Mutating a minibinder against a Burkholderia MmcQ/YjbR family protein

The target is an MmcQ/YjbR family DNA-binding protein from Burkholderia.

Target sequence: MTSNPLSSPANDQPLGAAASRHADRYAPRIEAGGIVFHLRLAGGLRVEHIGIPFECRGRVFAIHRAPLLGVMQASRYDVADAATGWSIAGLRGDSVDEARAIALEALGRLSPAEWQRKFREMAKRS

Starting binder: MPEYIKNFIKRLKKQIEEEPQFKKNPELRESNLERLDKLEEDLKKSDDEEEVLEKFYDEFVPSF

Predicted starting complex, target first:
């Protein structure tokens, strides 16, 4: 339904960049083109998360590791839709490159109708 | 239990307490709190915190 929680007006400035050098504790900054998004958790909860972005058919996705719970699961990379924060079932790899390749292949097989249905349903459930 | 996990749980509990969607739905609010309380209990009882957190992640981060 609504497409806008992630596009709220507050996102114009990476204000951590304007803050002191201690801003590193509170506003993560990715130097190599990473993406900050809000990973969806059970129960309608959200957590700010960082991933490696890629694009498919004009839509941005994020490759990410198990969340910033302080648990690092080596060799597990999931793929999320950046706009809605949903992790996408079945899109997982043992490396960033593998997860990206699996995701591009699977997403690339969706017909235009299947694509629209999937992301419309994701938006409704966000 | 490591401090960063305590802080993560505290932040989620604050989200549960403050957001209108949880104020409007007491059953969802209580379910979320129970889930976090169980995580804390499991971590206190476990000799293998990493296993507890991996299981928690699989249950707590749904996929579409």
């Amino acid at each position: 339904m609504t497409s806008n929680p992630l596009s709220s007006p507050a996102n114009d400035q990476p204000l951590g960049a304007a803050a002191s050098r201690h801003a590193d504790r509170y506003a993560p900054r990715i130097e190599a083109g990473g993406i900050v998004f809000h990973l969806r958790l059970a129960g309608g909860l959200r957590v700010e998360h960082i991933g490696i972005p890629f694009e498919c058919r004009g839509r941005v996705f994020a490759i990410h590791r198990a969340p910033l719970l302080g648990v690092m699961q080596a060799s597990r990379y999931d793929v999320a839709d950046a706009a809605t924060g949903w992790s996408i079932a079945g899109l997982r790899g043992d490396s960033v490159d593998e997860a990206r390749a699996i995701a591009l292949e699977a997403l690339g097989r969706l017909s235009p109708a299947e694509w629209q249905r999937k992301f419309r349903e994701m938006a409704k459930r966000s | 239990m490591p401090e960063y996990i305590k802080n993560f749980i505290k932040r989620l509990k604050k989200q549960i307490e403050e957001e209108p969607q949880f104020k409007k739905n007491p059953e969802l609010r209580e379910s979320n709190l129970e889930r976090l309380d169980k995580l804390e209990e499991d971590l206190k009882k476990s000799d293998d915190e990493e296993e507890v957190l991996e299981k928690f992640y699989d249950e707590f981060v749904p996929s579409f």

All structures and outcomes here are computed predictions, not measurements.

The first candidate changes the binder's N to E at position 32 and F to W at position 60. N32 hydrogen-bonds to the backbone of target G43, and F60 packs against target L41, A42 and L45. Predicted recognition is poorer than in the starting design, which remains the working design. E32 loses the hydrogen bond and W60 no longer reaches L45; either could be responsible.

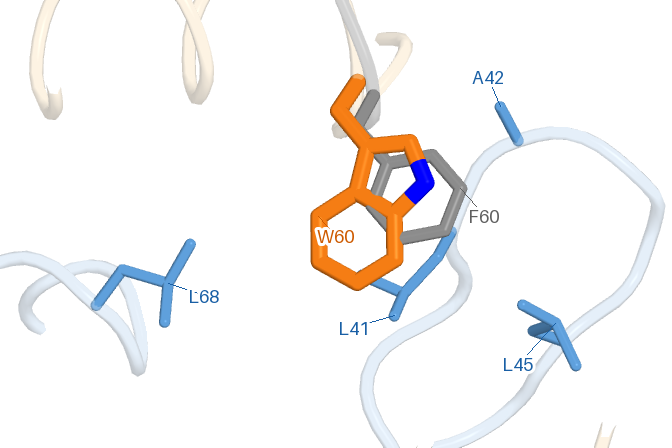
F to W at position 60 near target L41, A42 and L45, with the old side chain gray, the new one orange and target residues blue. Here and below, any dashes link polar atoms that lie close in one sampled model; a bond that most other predictions lack is treated as absent in the text.

Next come L to I at position 12 and L to N at position 28, where the leucines touch target L41 and G43 respectively. No net effect on binding is predicted, and neither is kept. I12 shifts onto target L45 and N28 only grazes G43, suggesting that close packing at 28 is dispensable.

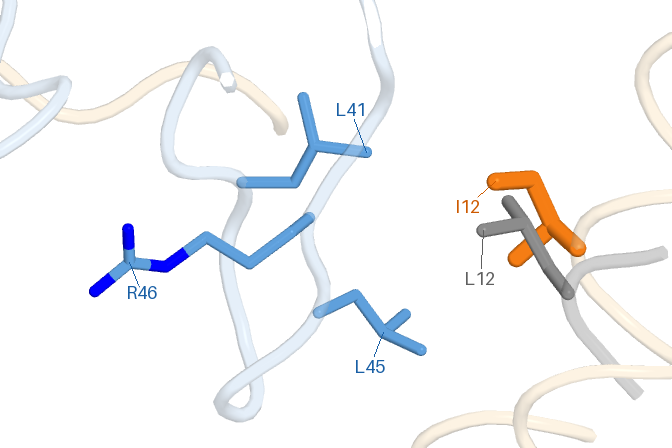
L to I at position 12, with target L41, L45 and R46.

Changing L to I at position 28 and D to E at position 58 involves the G43 contact and a salt bridge to target R76. The pair is expected to leave binding as is. Both contacts fade, so that salt bridge probably contributes little.

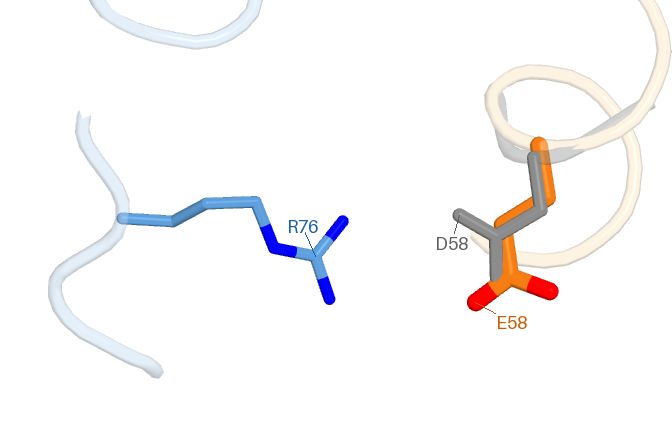
D to E at position 58, with target R76.

The following candidate has Q to R at position 15 and N to G at position 32. Both original amides touch target L45 and hydrogen-bond to target backbone, at R46 and G43 respectively. The working design is predicted to be the better binder. Neither replacement makes steady contact, and binder F8, L12 and I16 lose their packing, as though the amides help seat the first helix.

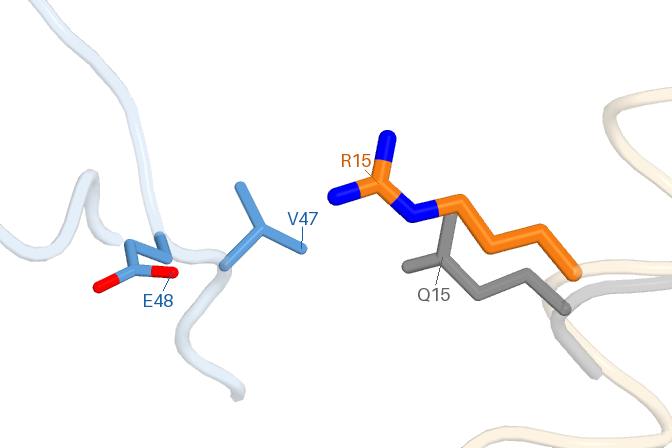
Q to R at position 15 near target V47 and E48, with the old binder laid onto the new pose.

F to E at position 22 comes with P to Q at position 62. F22 rests on target L45, and P62 on target L41, A42 and W86. Predicted recognition is far poorer. E22 leaves L45, while Q62 keeps the packing and adds hydrogen bonds to target R40 and S87. These apparently cannot offset losing an aromatic contact, proline's rigidity, or both.

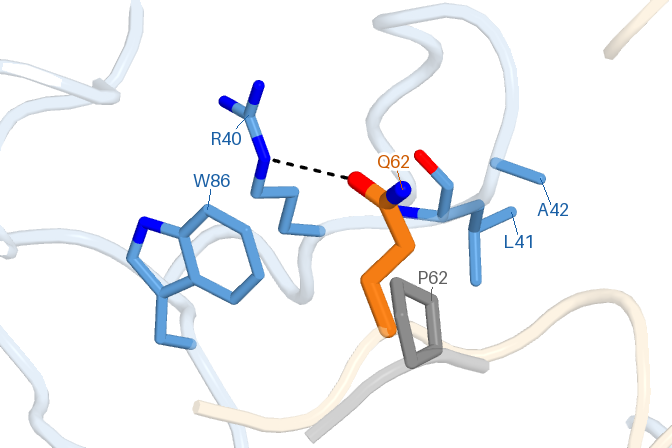
P to Q at position 62, with target R40, L41, A42 and W86.

The binder is then changed by Y to F at position 4, which skims target L69 and G70, and S to R at position 63, which touches target S87 and A89. Enhanced binding is predicted, and this becomes the working design. Without the hydroxyl, F4 settles on hydrophobic target L68 and M72. R63 forms a salt bridge with target D78, despite the nearby positive R76 and R92. Either or both could explain the gain.

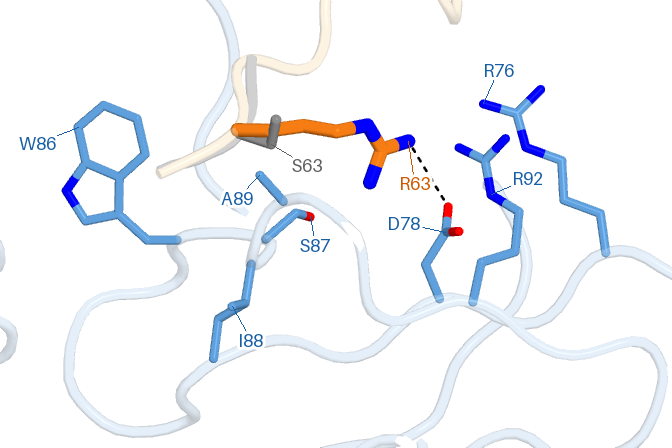
S to R at position 63, with target R76, D78, S87, A89 and R92.

R to K at position 63 alters the partner of D78 and is expected to leave binding unchanged. Lysine keeps the salt bridge, so either positive side chain seems to serve. R63 stays.

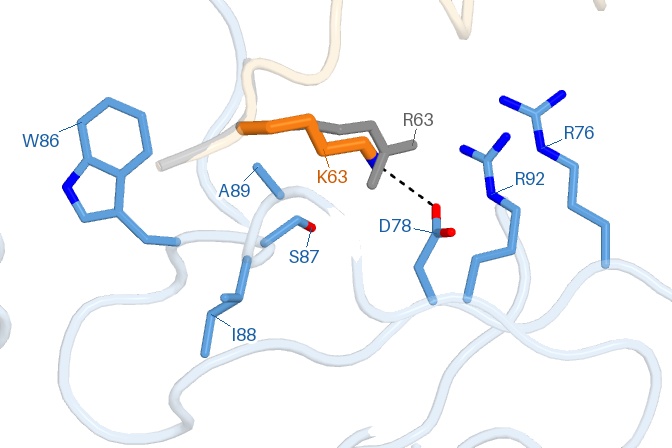
R to K at position 63, with target R76, D78 and R92.

With L to R at position 53, which packs on target L68 and M72, the working design is predicted to be matched, and is retained. R53 hydrogen-bonds to the L68 backbone, perhaps compensating for the lost packing.

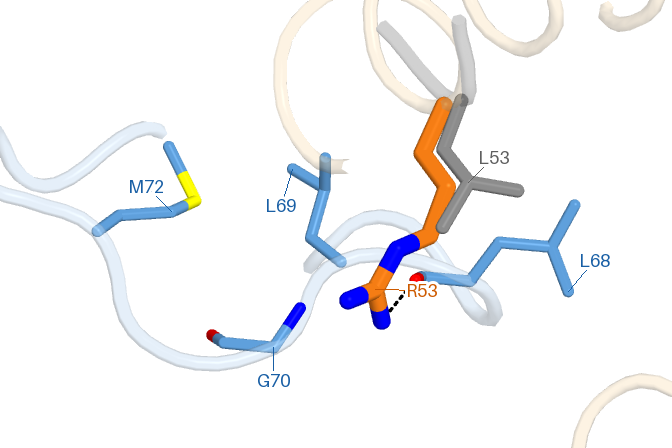
L to R at position 53, with target L68, L69 and M72.

E to K at position 54 replaces a hydrogen-bond partner of target Q73. Predicted recognition is about equal, and E54 stays. K54 merely brushes target L69 and A74, so the bond appears unimportant.

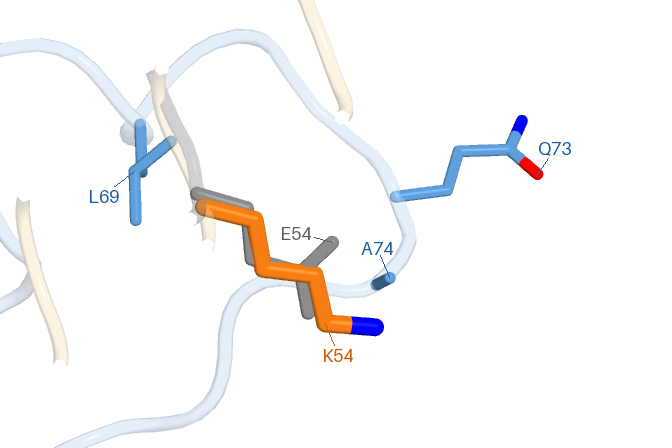
E to K at position 54, with target L69, Q73 and A74.

Next are F to M at position 8, which lies against target V47 and L68, and P to N at position 62, against target R40, L41, A42 and W86. Binding is predicted to suffer. M8 loses V47, and N62 loses A42 while hydrogen-bonding to R40 and S87. Again, extra polar bonds do not appear to make up for the rings removed.

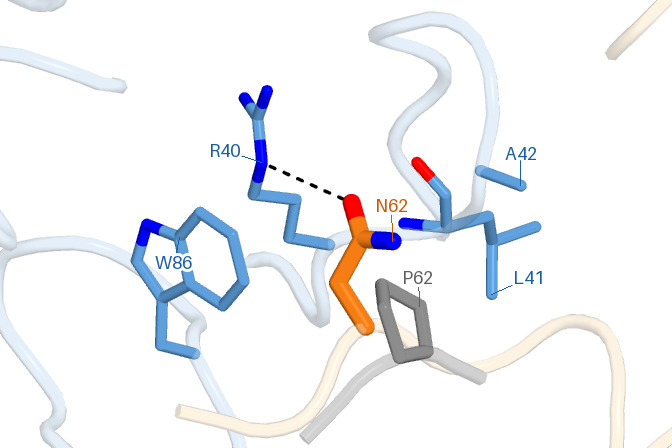
P to N at position 62, with target R40, L41, A42 and W86.

F to I at position 60 changes the side chain lying on target L41, A42 and L45. It is expected to improve binding and joins the working design. I60 keeps only the L41 packing and the backbone hydrogen bond to A42. The contacts do not explain the gain, though a compact side chain may fit more easily.

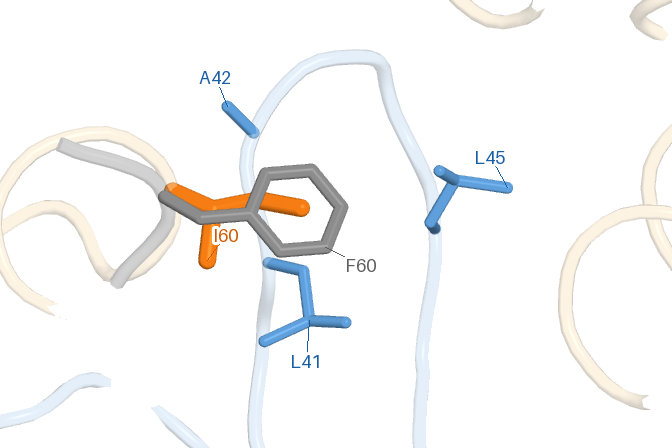
F to I at position 60, with target L41, A42 and L45.

Another candidate combines F to L at position 4, on target L68, with P to A at position 62, on target R40, L41 and W86. The working design is predicted to bind far better. The variant has no reliable placement on the target; shrinking both hydrophobic contacts may remove too much support.

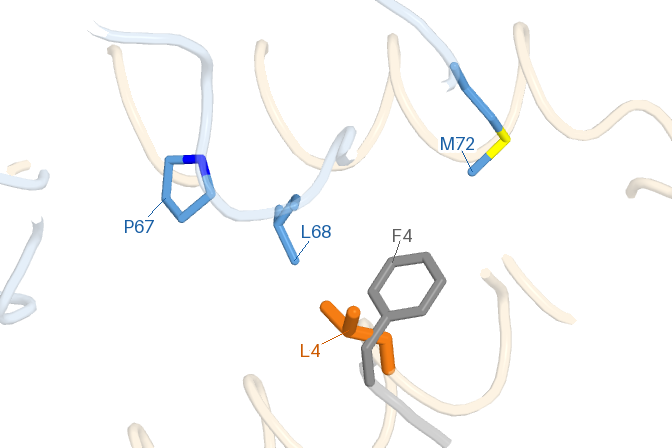
F to L at position 4 near target P67, L68 and M72, with the variant laid onto the earlier design's pose.

E to I at position 49 accompanies Y to E at position 57. E49 has no stable contact, while Y57 touches target A66 and R76 and hydrogen-bonds to D78. Predicted recognition improves, and both are carried forward. I49 reaches target M72, and E57 lies along target A66 to L69, hydrogen-bonding to the L68 and L69 backbone. A carboxylate suits exposed backbone NH groups, though the added hydrophobic contact could matter too.

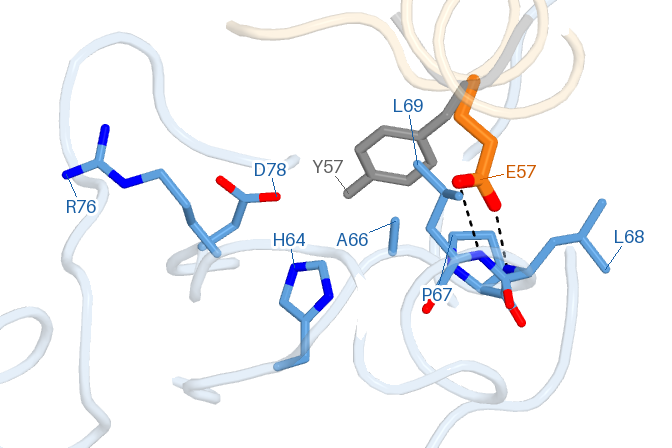
Y to E at position 57, with target A66, P67, L68, L69 and D78.

The binder next takes F to W at position 22 and L to F at position 28, which touch target L45 and G43 respectively. A large impairment of binding is predicted. W22 spreads onto target G44, F28 makes no lasting contact, and binder Q21 loses its hydrogen bond to the G44 backbone. Since weaker contact at 28 was tolerated earlier, added bulk is the likelier problem.

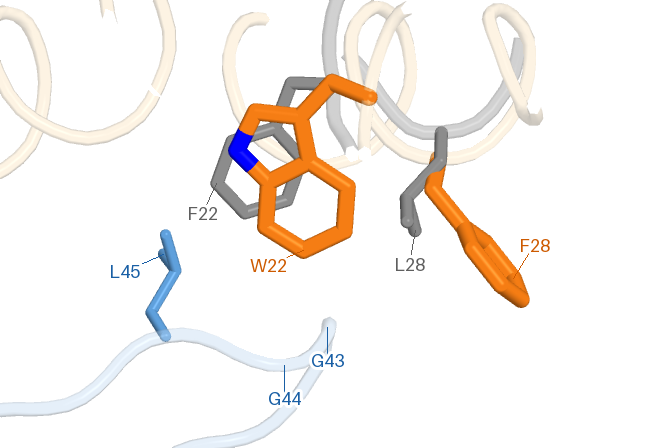
F to W at position 22 and L to F at position 28, with target G43, G44 and L45.

L to E at position 12 is paired with E to T at position 57. L12 now sits among target L41, L45 and V47, and E57 holds the L68 and L69 backbone. The pair is expected to weaken binding greatly. No dependable bound arrangement emerges, plausibly because a charge enters a hydrophobic patch and threonine falls short of the backbone.

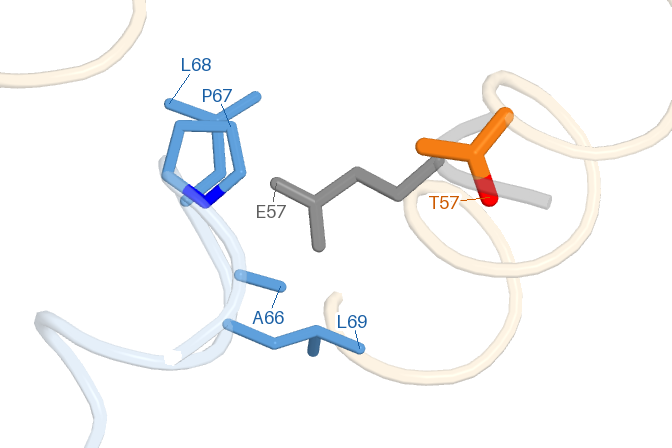
E to T at position 57 near target A66 to L69, with the variant laid onto the earlier design's pose.

Q to N at position 15 shortens the amide that meets target L45 and the R46 backbone. The working design is predicted to stay ahead. N15 keeps those contacts, but binder F8 loses target L41, and binder E50 and L53 lose target L69. Perhaps the shorter reach pulls the binder slightly out of place.

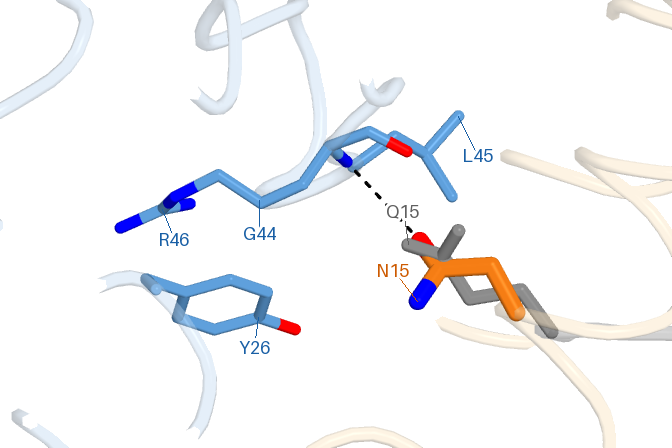
Q to N at position 15, with target G44, L45 and R46.

Then come L to A at position 12, on target L41, L45 and V47, and P to F at position 62, on target L41, A42 and W86. Predicted recognition is much poorer. The binding pose is uncertain; alanine may leave a cavity, and phenylalanine may crowd the proline's site.

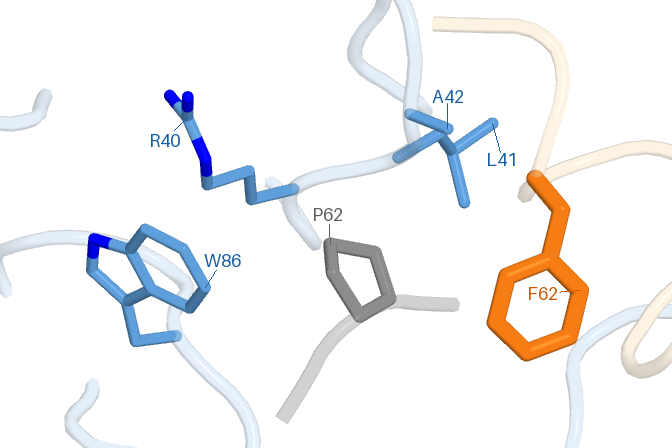
P to F at position 62 near target L41, A42 and W86, with the variant laid onto the earlier design's pose.

L to A at position 28, beside target G43, is combined with E to Y at position 57, along target A66 to L69. Binding is predicted to fall sharply. A28 loses contact, and Y57 regains target D78 but gives up the backbone hydrogen bonds. This supports glutamate at 57, although alanine may also weaken the binder's own packing.

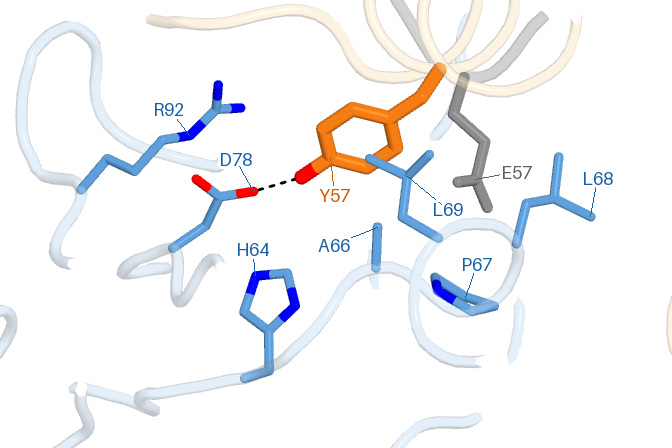
E to Y at position 57, with target A66, L68, L69 and D78.

R to Y at position 35 and E to G at position 54 replace residues that graze target A42 and pack on target L69, respectively. They are expected to weaken binding greatly. Y35 engages target T2, N4, P5 and L6, while binder N32 loses its packing on target G43 and L45. The target's N-terminus may be intruding on the interface, and glycine, scarcely touching L69, may destabilize its helix.

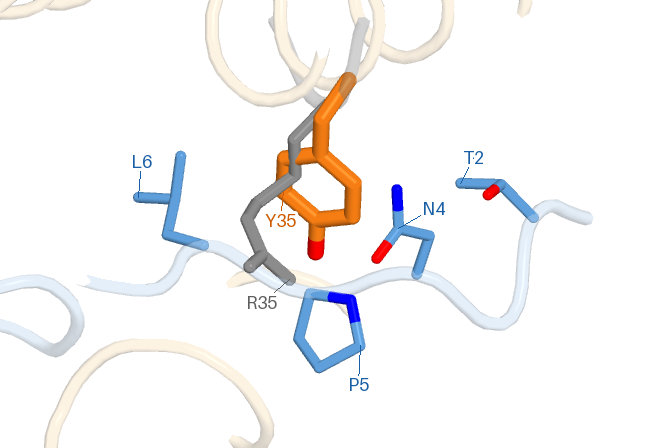
R to Y at position 35 with target T2, N4, P5 and L6, the old binder laid onto the new pose.

The best design carries F4, I49, E57, I60 and R63. It has a confidently modelled interface and is predicted to bind far better than the starting design.

Final binder: MPEFIKNFIKRLKKQIEEEPQFKKNPELRESNLERLDKLEEDLKKSDDIEEVLEKFEDEIVPRF

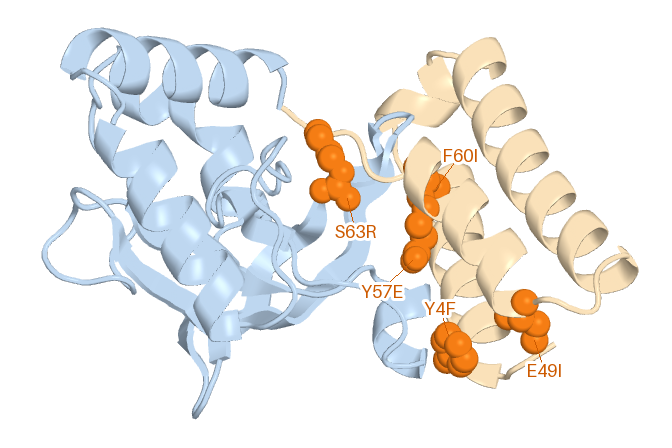
The final complex, with the target pale blue, the binder pale orange and side chains that differ from the start as orange spheres.

The predictions favor hydrophobic cover for two target patches: L41, L45 and V47, met by binder F8, L12, I16, F22 and a compact I60; and L68, L69 and M72, met by binder F4, I49 and L53. Around these, they favor polar side chains that reach target backbone: Q15 to R46, N32 to G43, and E57 to L68 and L69. In the binder's tail, they favor proline at 62 against target W86 and arginine or lysine at 63 facing target D78. Binder F64 pairs with the backbone of target S87 and A89, but was never varied.

Shortening Q15 is predicted to weaken binding. With less certainty, because these mutations came in pairs, the predictions also disfavor replacing P62, N32 or E57, putting a charge or a very small residue at 12, and adding bulk near target G43 to L45.